A binder at this site must cover nonpolar side chains while satisfying the charges and backbone groups scattered among them, all of which give up water when buried. The target is the abasic site processing protein from Flavobacteriaceae, and the binder is a nanobody. All structures and binding outcomes here are predictions, without experimental support.

Target sequence: MCFHISNWHEPAFWENKFKVSVSDERLRPLMSNPHYHLNGFSHPNVLVIPQEKSDVLAPGVWGIVPTDKNPDEILSYYKEALNYGSGLNAQSEKLFNHFIYRESVMTKRCIIPVDGFFEPHEHNKKKYPFYIKQKEGKGLALAGIYTVIGTYITFSILTKQATPLFEKIHNIKKRQPVILPPDHVKDWLSDSLNETGVKELVNLSYPEEQLDTYTISRDLFNPKIDSDIKTILDPVEYIELRTII

Starting nanobody: QVQLVESGGGLVQAGGSLKVSCAASGRTLDINAMAWFRQAPGKEREFVSGIDYFGDTKYADSVKGRFTISRDNTKNTVSLQMDSLKPEDTAVYYCAANSILGLIGSRESAYQYWGQGTQVTVSS

The predicted pose of the binder on its target:
Amino acid sequence: MCFHISNWHEPAFWENKFKVSVSDERLRPLMSNPHYHLNGFSHPNVLVIPQEKSDVLAPGVWGIVPTDKNPDEILSYYKEALNYGSGLNAQSEKLFNHFIYRESVMTKRCIIPVDGFFEPHEHNKKKYPFYIKQKEGKGLALAGIYTVIGTYITFSILTKQATPLFEKIHNIKKRQPVILPPDHVKDWLSDSLNETGVKELVNLSYPEEQLDTYTISRDLFNPKIDSDIKTILDPVEYIELRTII
Amino acid sequence: QVQLVESGGGLVQAGGSLKVSCAASGRTLDINAMAWFRQAPGKEREFVSGIDYFGDTKYADSVKGRFTISRDNTKNTVSLQMDSLKPEDTAVYYCAANSILGLIGSRESAYQYWGQGTQVTVSS
Repeated sequence: MCFHISNWHEPAFWENKFKVSVSDERLRPLMSNPHYHLNGFSHPNVLVIPQEKSDVLAPGVWGIVPTDKNPDEILSYYKEALNYGSGLNAQSEKLFNHFIYRESVMTKRCIIPVDGFFEPHEHNKKKYPFYIKQKEGKGLALAGIYTVIGTYITFSILTKQATPLFEKIHNIKKRQPVILPPDHVKDWLSDSLNETGVKELVNLSYPEEQLDTYTISRDLFNPKIDSDIKTILDPVEYIELRTII
Repeated sequence: QVQLVESGGGLVQAGGSLKVSCAASGRTLDINAMAWFRQAPGKEREFVSGIDYFGDTKYADSVKGRFTISRDNTKNTVSLQMDSLKPEDTAVYYCAANSILGLIGSRESAYQYWGQGTQVTVSS
């Protein structure tokens, strides 16, 4: 389950990479603050590229909310949905059956640009965070779906069954986010994509040789520590993991 | 990790004016909308006014035209100027904030950070 991302590039980087523009220039100063660690359970604002306006970066709240809710109910919905992960992830296997996802999957797909994401590895009942990034620091495009609540985009990151690489990293649930290869980002946002095409894109493998993965400080998972700092991304070696990873 | 601290409450005569302020500290990058709620003895807490990061405002009908909310984004403070005060304005005034960009909710459920409150008493 992907509940932790990093997003420390400023909006201009993503605008150039994806050929999009922020939807409102008042967002630029607000969304320029780097975030080395965003915990999804804080339901942060993240710039996303929505299918319905695929030429913009627009703010979305991380945590998909069903469309029968009012904006005043967004935060309380997350508390009610906590046992179900507060809408942070959507299992791609459920896209066409789940009552929230099926209403979004064909017309409300999005891209979540990230610098990287974090996954827990369990060893001897301890959790060790791995950081996953594009090898050259060029960022990743995560696939998502969204709803619109009043004027607010609320989104989930899609997950799927882990590849062998991610199975070793996230060894408990063996899930991974859907990472789109760069040449398929536009396909994911296309209004002409049909159900078969959605299923095919979700199941594409990202080139694993283009990923860099390494362990970092366990402070990432400590709620008493401010982990949204640049040094959280520093590699930390754990000798007890050498024979496994 | 956001702390909200209210100040400026006190005793004022009906028809008078008072200004309450709220300062945010900690992870202030997580703050988007700020609002005032109030709770009179024996009553439920009710929305008074809110302001988002961009300066857009919302007011409860009972205070419209008498109260003015303002915000300083560089100091992460919000203020409520209360004019033409009435005895029914007597309450504990609470500062609240949320992390949702542009959401000025009128219900408590729209806010995740709360201060301890400041007493405003309006005598006849």

Numbering runs sequentially along each chain, not by an antibody scheme. The nanobody's CDR1 loop lies near target Asp226 and Asp228, CDR2 meets target Arg26 and Leu30, and CDR3 reaches target Asn45, Tyr152 and the helix from Pro71 to Ser76. Every change is in the binder, and each mutant is built from and compared with the template, the best design so far.

We begin with glutamate in place of Asn32, which grazes target Leu30, and arginine in place of Leu103, which rests on target Pro71 and Tyr152. Predicted binding drops sharply. No reliable complex emerges; burying new charge may be costly, but neither change can be singled out.

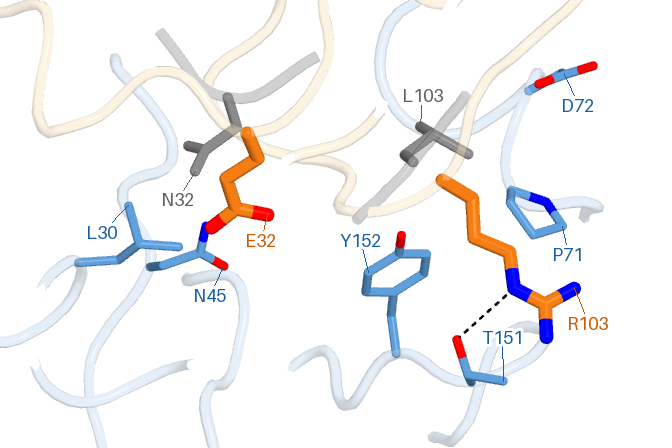
Glutamate in place of Asn32 and arginine in place of Leu103, with old side chains gray, new ones orange, and target residues, including Leu30, Pro71 and Tyr152, blue. In every panel, a dashed line is a polar contact in that particular model; the discussion ignores those that don't recur across predictions.

Now take isoleucine in place of Leu101, which touches target Leu27, Leu30, Asn45 and Pro59. The predicted binding outlook is positive, and this mutant becomes the template. Isoleucine gives up Pro59 but keeps the rest, including a backbone hydrogen bond to Asn45, while binder Ile100 gains target Val61. Branching nearer the backbone may seat the loop better.

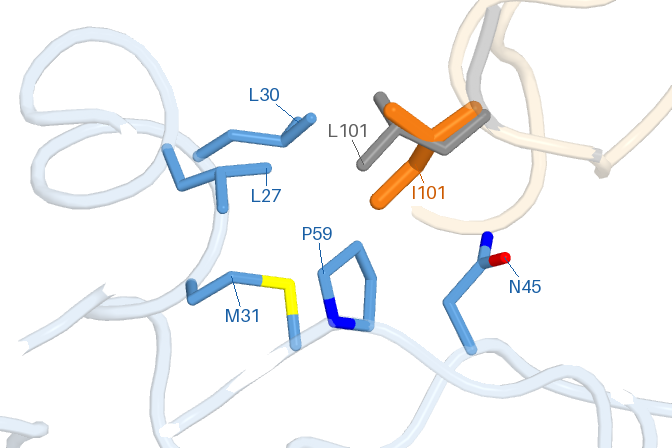
Isoleucine in place of Leu101, with target Leu27, Leu30, Asn45 and Pro59.

The next mutant has serine in place of Arg107, which lies against target Asp72, and glutamate in place of Ser109, which hydrogen-bonds to that residue's backbone. The modelled hold is tighter, and both changes are kept. Ser107 bonds to Asp72 through backbone and side chain, and Glu109 bonds to target Ser76. These bonds apparently outweigh placing glutamate near the like charge of target Glu73.

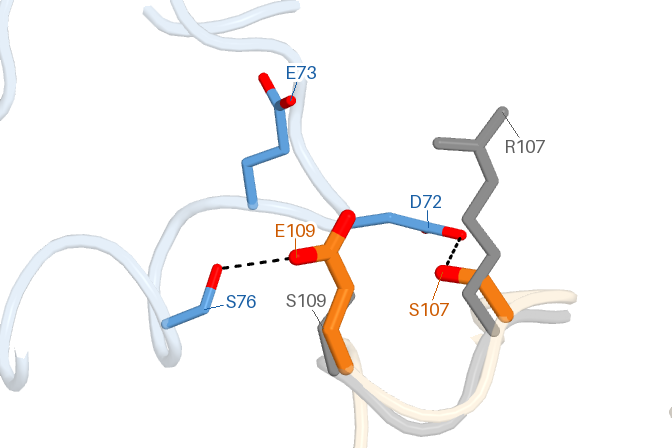
Serine in place of Arg107 and glutamate in place of Ser109, with target Asp72, Glu73 and Ser76.

Consider alanine in place of Ile100, which nestles among target Val61, Ile74, Leu75 and Tyr152, with proline in place of Ser107, the partner of target Asp72. Computed binding deteriorates greatly, leaving no dependable pose. Alanine removes nonpolar bulk and proline lacks a backbone NH, so either could be responsible.

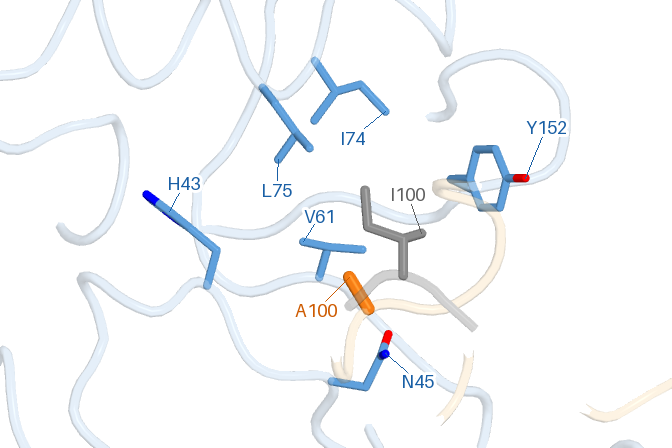
Alanine in place of Ile100, with target Val61, Ile74, Leu75 and Tyr152.

Another mutant puts asparagine in place of Phe54, which covers target Arg26, Leu27 and Leu30, and leucine in place of Ala110, which abuts target Asp72. Its predicted affinity comes out far behind. With no trustworthy complex to inspect, lost aromatic packing and crowding at position 110 are only plausible causes.

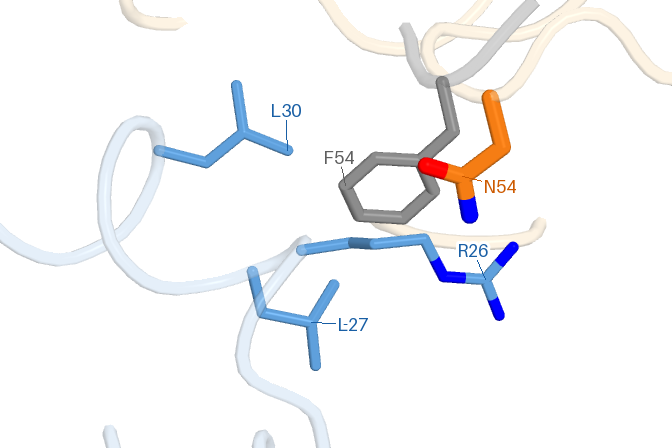
Asparagine in place of Phe54, with target Arg26, Leu27 and Leu30.

Next come lysine in place of Leu29, which skims target Asn33 and His35, and asparagine in place of Gln112, which touches target Leu75. The expected outcome is a gain in binding, and both enter the template. Lys29 forms a salt bridge with target Asp228, while Asn112 stays on Leu75. The charge pair is a plausible contributor, though this mutant does not isolate it.

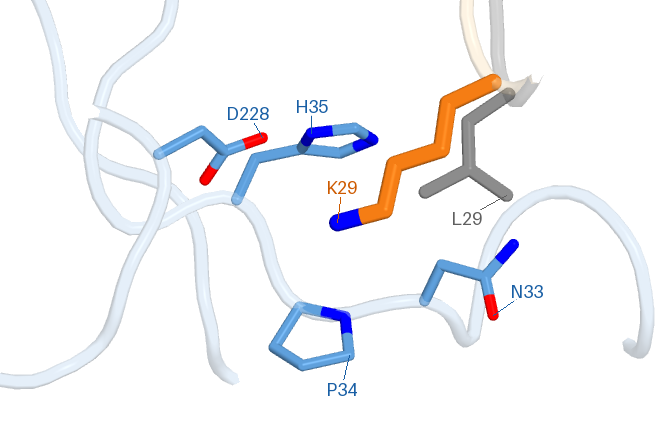
Lysine in place of Leu29, with target Asn33, His35 and Asp228.

Arginine in place of Ser107 and glycine in place of Ala110 alter residues that now both hydrogen-bond to target Asp72. Predicted binding falls steeply. The new residues hardly reach Asp72, and binder Ser106 loses its bond there too, suggesting that this stretch loosens from the helix.

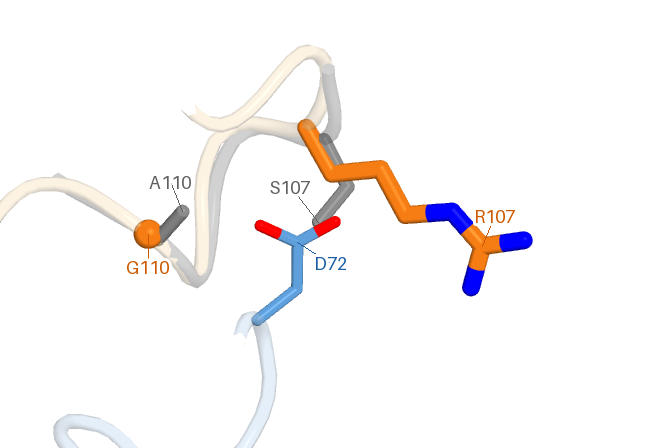
Arginine in place of Ser107 and glycine in place of Ala110, with target Asp72.

Now put asparagine in place of Leu103, on target Pro71 and Tyr152, and serine in place of Ala110, on target Asp72. The computed outlook is strongly negative. Asn103 keeps Tyr152 and bonds to the Pro71 backbone, but Ser110 makes only glancing contact, and binder Ser106 and Ser107 lose their backbone bonds to Asp72. The new polar contact seems poor compensation.

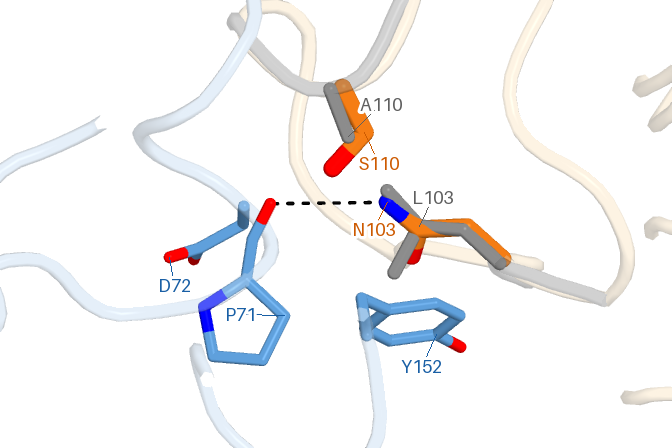
Asparagine in place of Leu103 and serine in place of Ala110, with target Pro71, Asp72 and Tyr152.

Take tyrosine in place of Ile100, in the cluster around target Val61, and threonine in place of Ile101, against target Leu27, Leu30 and Asn45. The modelled hold is much looser. The binder shifts: Tyr100 moves to target Ser42, Thr101 takes over Val61, and bonds to target Asn45 and Asp72 are lost. Tyrosine may be too large for the cluster, and threonine too polar for the leucines.

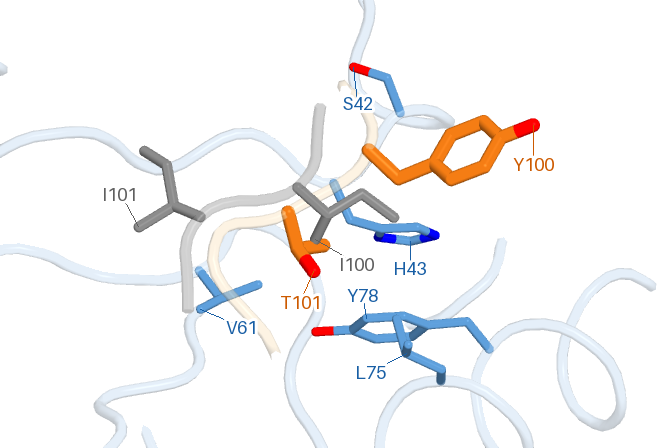
Tyrosine in place of Ile100 and threonine in place of Ile101, the old binder overlaid on the new pose, with target Ser42, Val61 and Leu75.

The next mutant carries leucine in place of Lys29, which pairs with target Asp228, and glycine in place of Ser107, bonded to target Asp72. Predicted binding deteriorates. The salt bridge disappears, Gly107 keeps only the backbone bond, and binder Glu109 loses its bond to target Ser76. These polar losses probably share the cost.

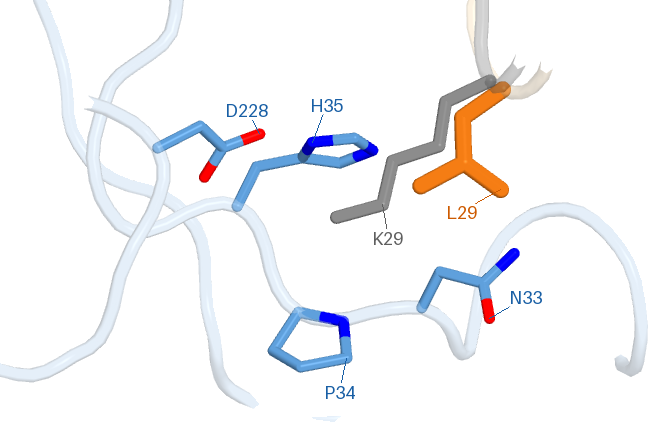
Leucine in place of Lys29, with target Asn33, His35 and Asp228.

Consider leucine in place of Asn32, which brushes target Leu30 and Asn45, with glycine in place of Asp56, which forms a salt bridge with target Arg26. Computed affinity comes out about even, so the template stays. Leu32 settles against Leu30 while the bridge vanishes. The effects may cancel, or both may be small.

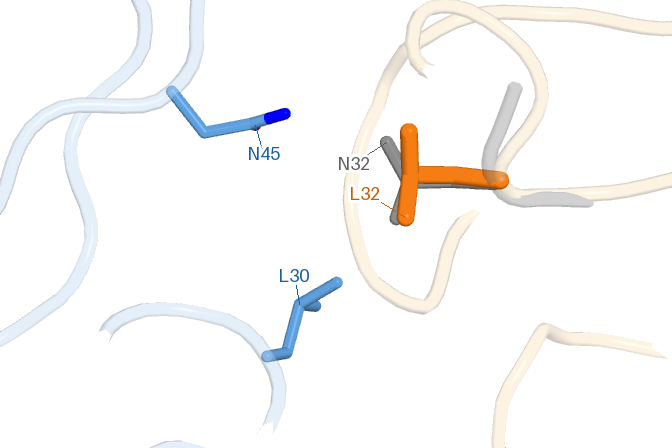
Leucine in place of Asn32, with target Leu30 and Asn45.

Tyrosine in place of the same lightly engaged Asn32 comes with lysine in place of Ser106, whose backbone bonds to target Asp72. The predicted outcome is no real change, and neither is kept. Tyr32 leans on target Leu30 without evident benefit. Lys106 retains the bond, presumably because it does not require the serine side chain.

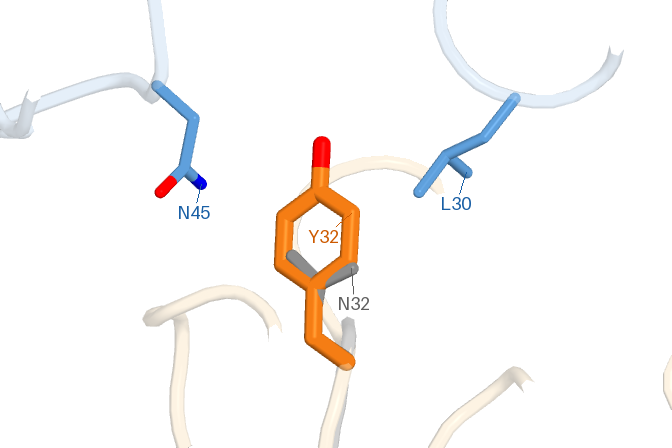
Tyrosine in place of Asn32, with target Leu30 and Asn45.

Leucine in place of Ile101 revisits the contact with target Leu27, Leu30 and Asn45. The expected hold is looser. Leucine reaches target Pro59 and keeps the backbone bond to Asn45, but no longer packs against that asparagine. The swap in both directions points to shape, since these residues are isomers.

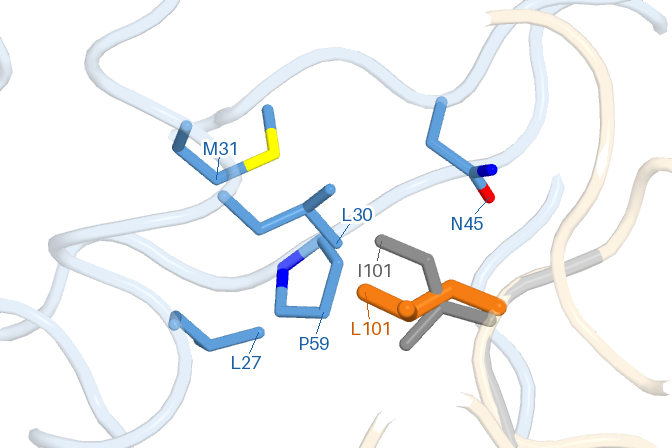
Leucine in place of Ile101, with target Leu27, Leu30, Asn45 and Pro59.

Next are threonine in place of Ser99, whose backbone bonds to target Asn45, and phenylalanine in place of Leu103, on target Pro71 and Tyr152. Modelled binding weakens. Those contacts persist and Phe103 also meets target Asp72, but binder Ser106 and Ser107 lose their backbone bonds to it. The ring may crowd them out.

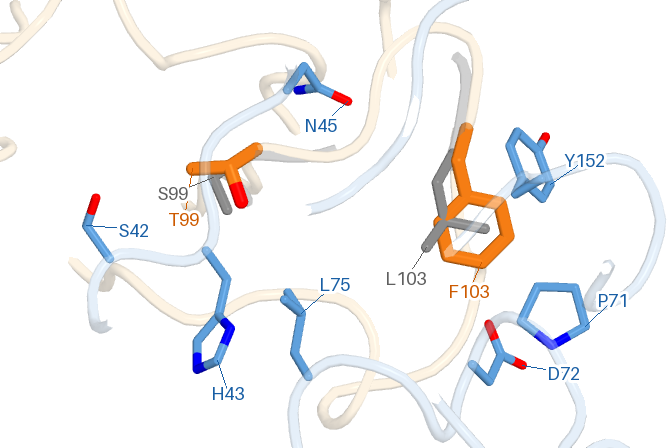
Threonine in place of Ser99 and phenylalanine in place of Leu103, with target Asn45, Pro71, Asp72 and Tyr152.

Now take leucine in place of Ile100, among target Val61, Ile74, Leu75 and Tyr152, and aspartate in place of Glu109, bonded to target Ser76. Predicted affinity comes out far behind. Leu100 misses Tyr152, Asp109 scarcely reaches the helix, and backbone bonds are lost at target Asn45 and Asp72, though others form at Tyr152. Altered branching and shorter reach may both matter.

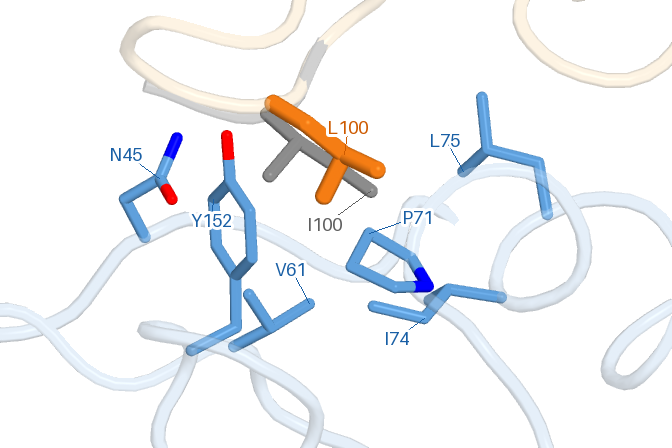
Leucine in place of Ile100, with target Val61, Ile74, Leu75 and Tyr152.

In CDR2, put valine in place of Tyr53, which rests on target Leu30, and tryptophan in place of Asp56, the partner of target Arg26. The computed outcome is a loss of binding. Val53 still meets Leu30, but Trp56 only grazes Arg26. Smaller nonpolar cover together with the missing salt bridge could explain this.

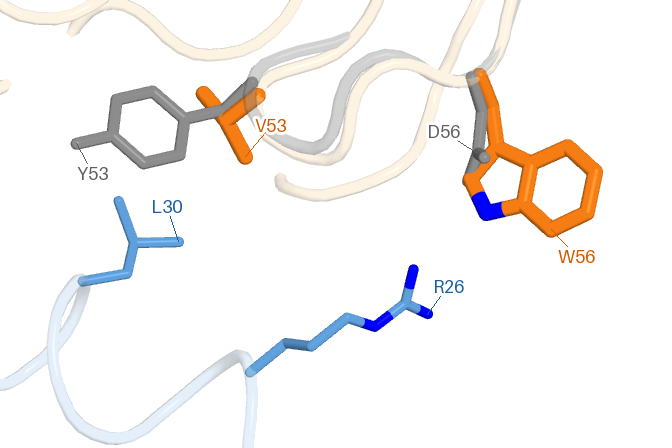
Valine in place of Tyr53 and tryptophan in place of Asp56, with target Arg26 and Leu30.

Tyrosine in place of Gly105 changes a residue in faint contact with target Asp72. Predicted binding drops. The ring lies on target Pro71 and Asp72, yet backbone bonds vanish from binder Ile101 to target Asn45 and from binder Ser106 and Ser107 to Asp72. Glycine probably permits a loop shape that tyrosine disturbs.

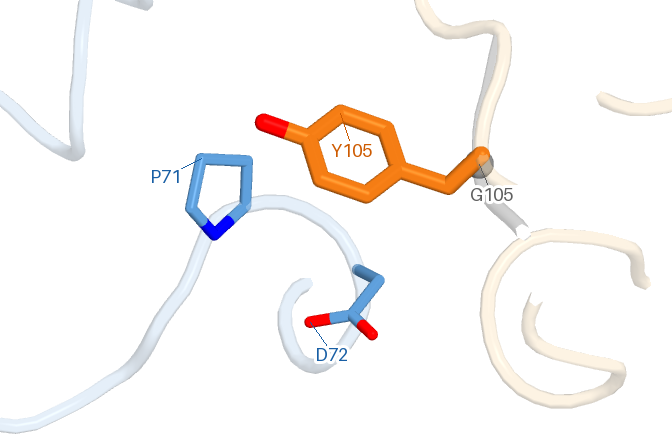
Tyrosine in place of Gly105, with target Pro71 and Asp72.

The best design carries Lys29, Ile101, Ser107, Glu109 and Asn112. Its interface is confidently modelled, and it is predicted to bind far better than the starting nanobody.

Final sequence: QVQLVESGGGLVQAGGSLKVSCAASGRTKDINAMAWFRQAPGKEREFVSGIDYFGDTKYADSVKGRFTISRDNTKNTVSLQMDSLKPEDTAVYYCAANSIIGLIGSSEEAYNYWGQGTQVTVSS

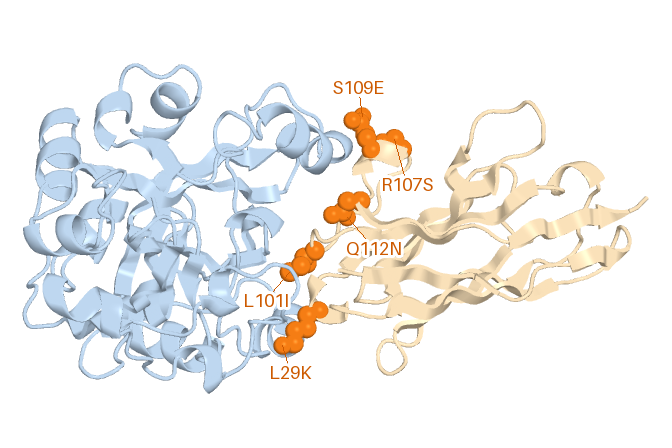
The final complex, with the target pale blue, the binder pale orange, and side chains that differ from the start as orange spheres.

For this target, the predictions favor a closely fitted aliphatic core in CDR3: isoleucine at 100 among target Val61, Ile74, Leu75 and Tyr152, isoleucine at 101 against target Leu27, Leu30 and Asn45, and leucine at 103 on target Pro71 and Tyr152. Around target Asp72 they favor small binder residues (Gly105, Ser107 and Ala110) that leave room for backbone hydrogen bonds, with binder Glu109 long enough to reach target Ser76. On the flanks, the favored design sets its positive Arg27 and Lys29 by target Asp226 and Asp228, and its aromatic Tyr53 and Phe54 over target Leu30. Binder positions 32 and 106 appear more forgiving.

The predictions argue against polar or resized residues in the core, and against bulk that adds contact near target Asp72 at the expense of backbone bonds. Only positions 101 and 105 are changed on their own, so the other preferences remain inferences from paired changes and modelled contacts.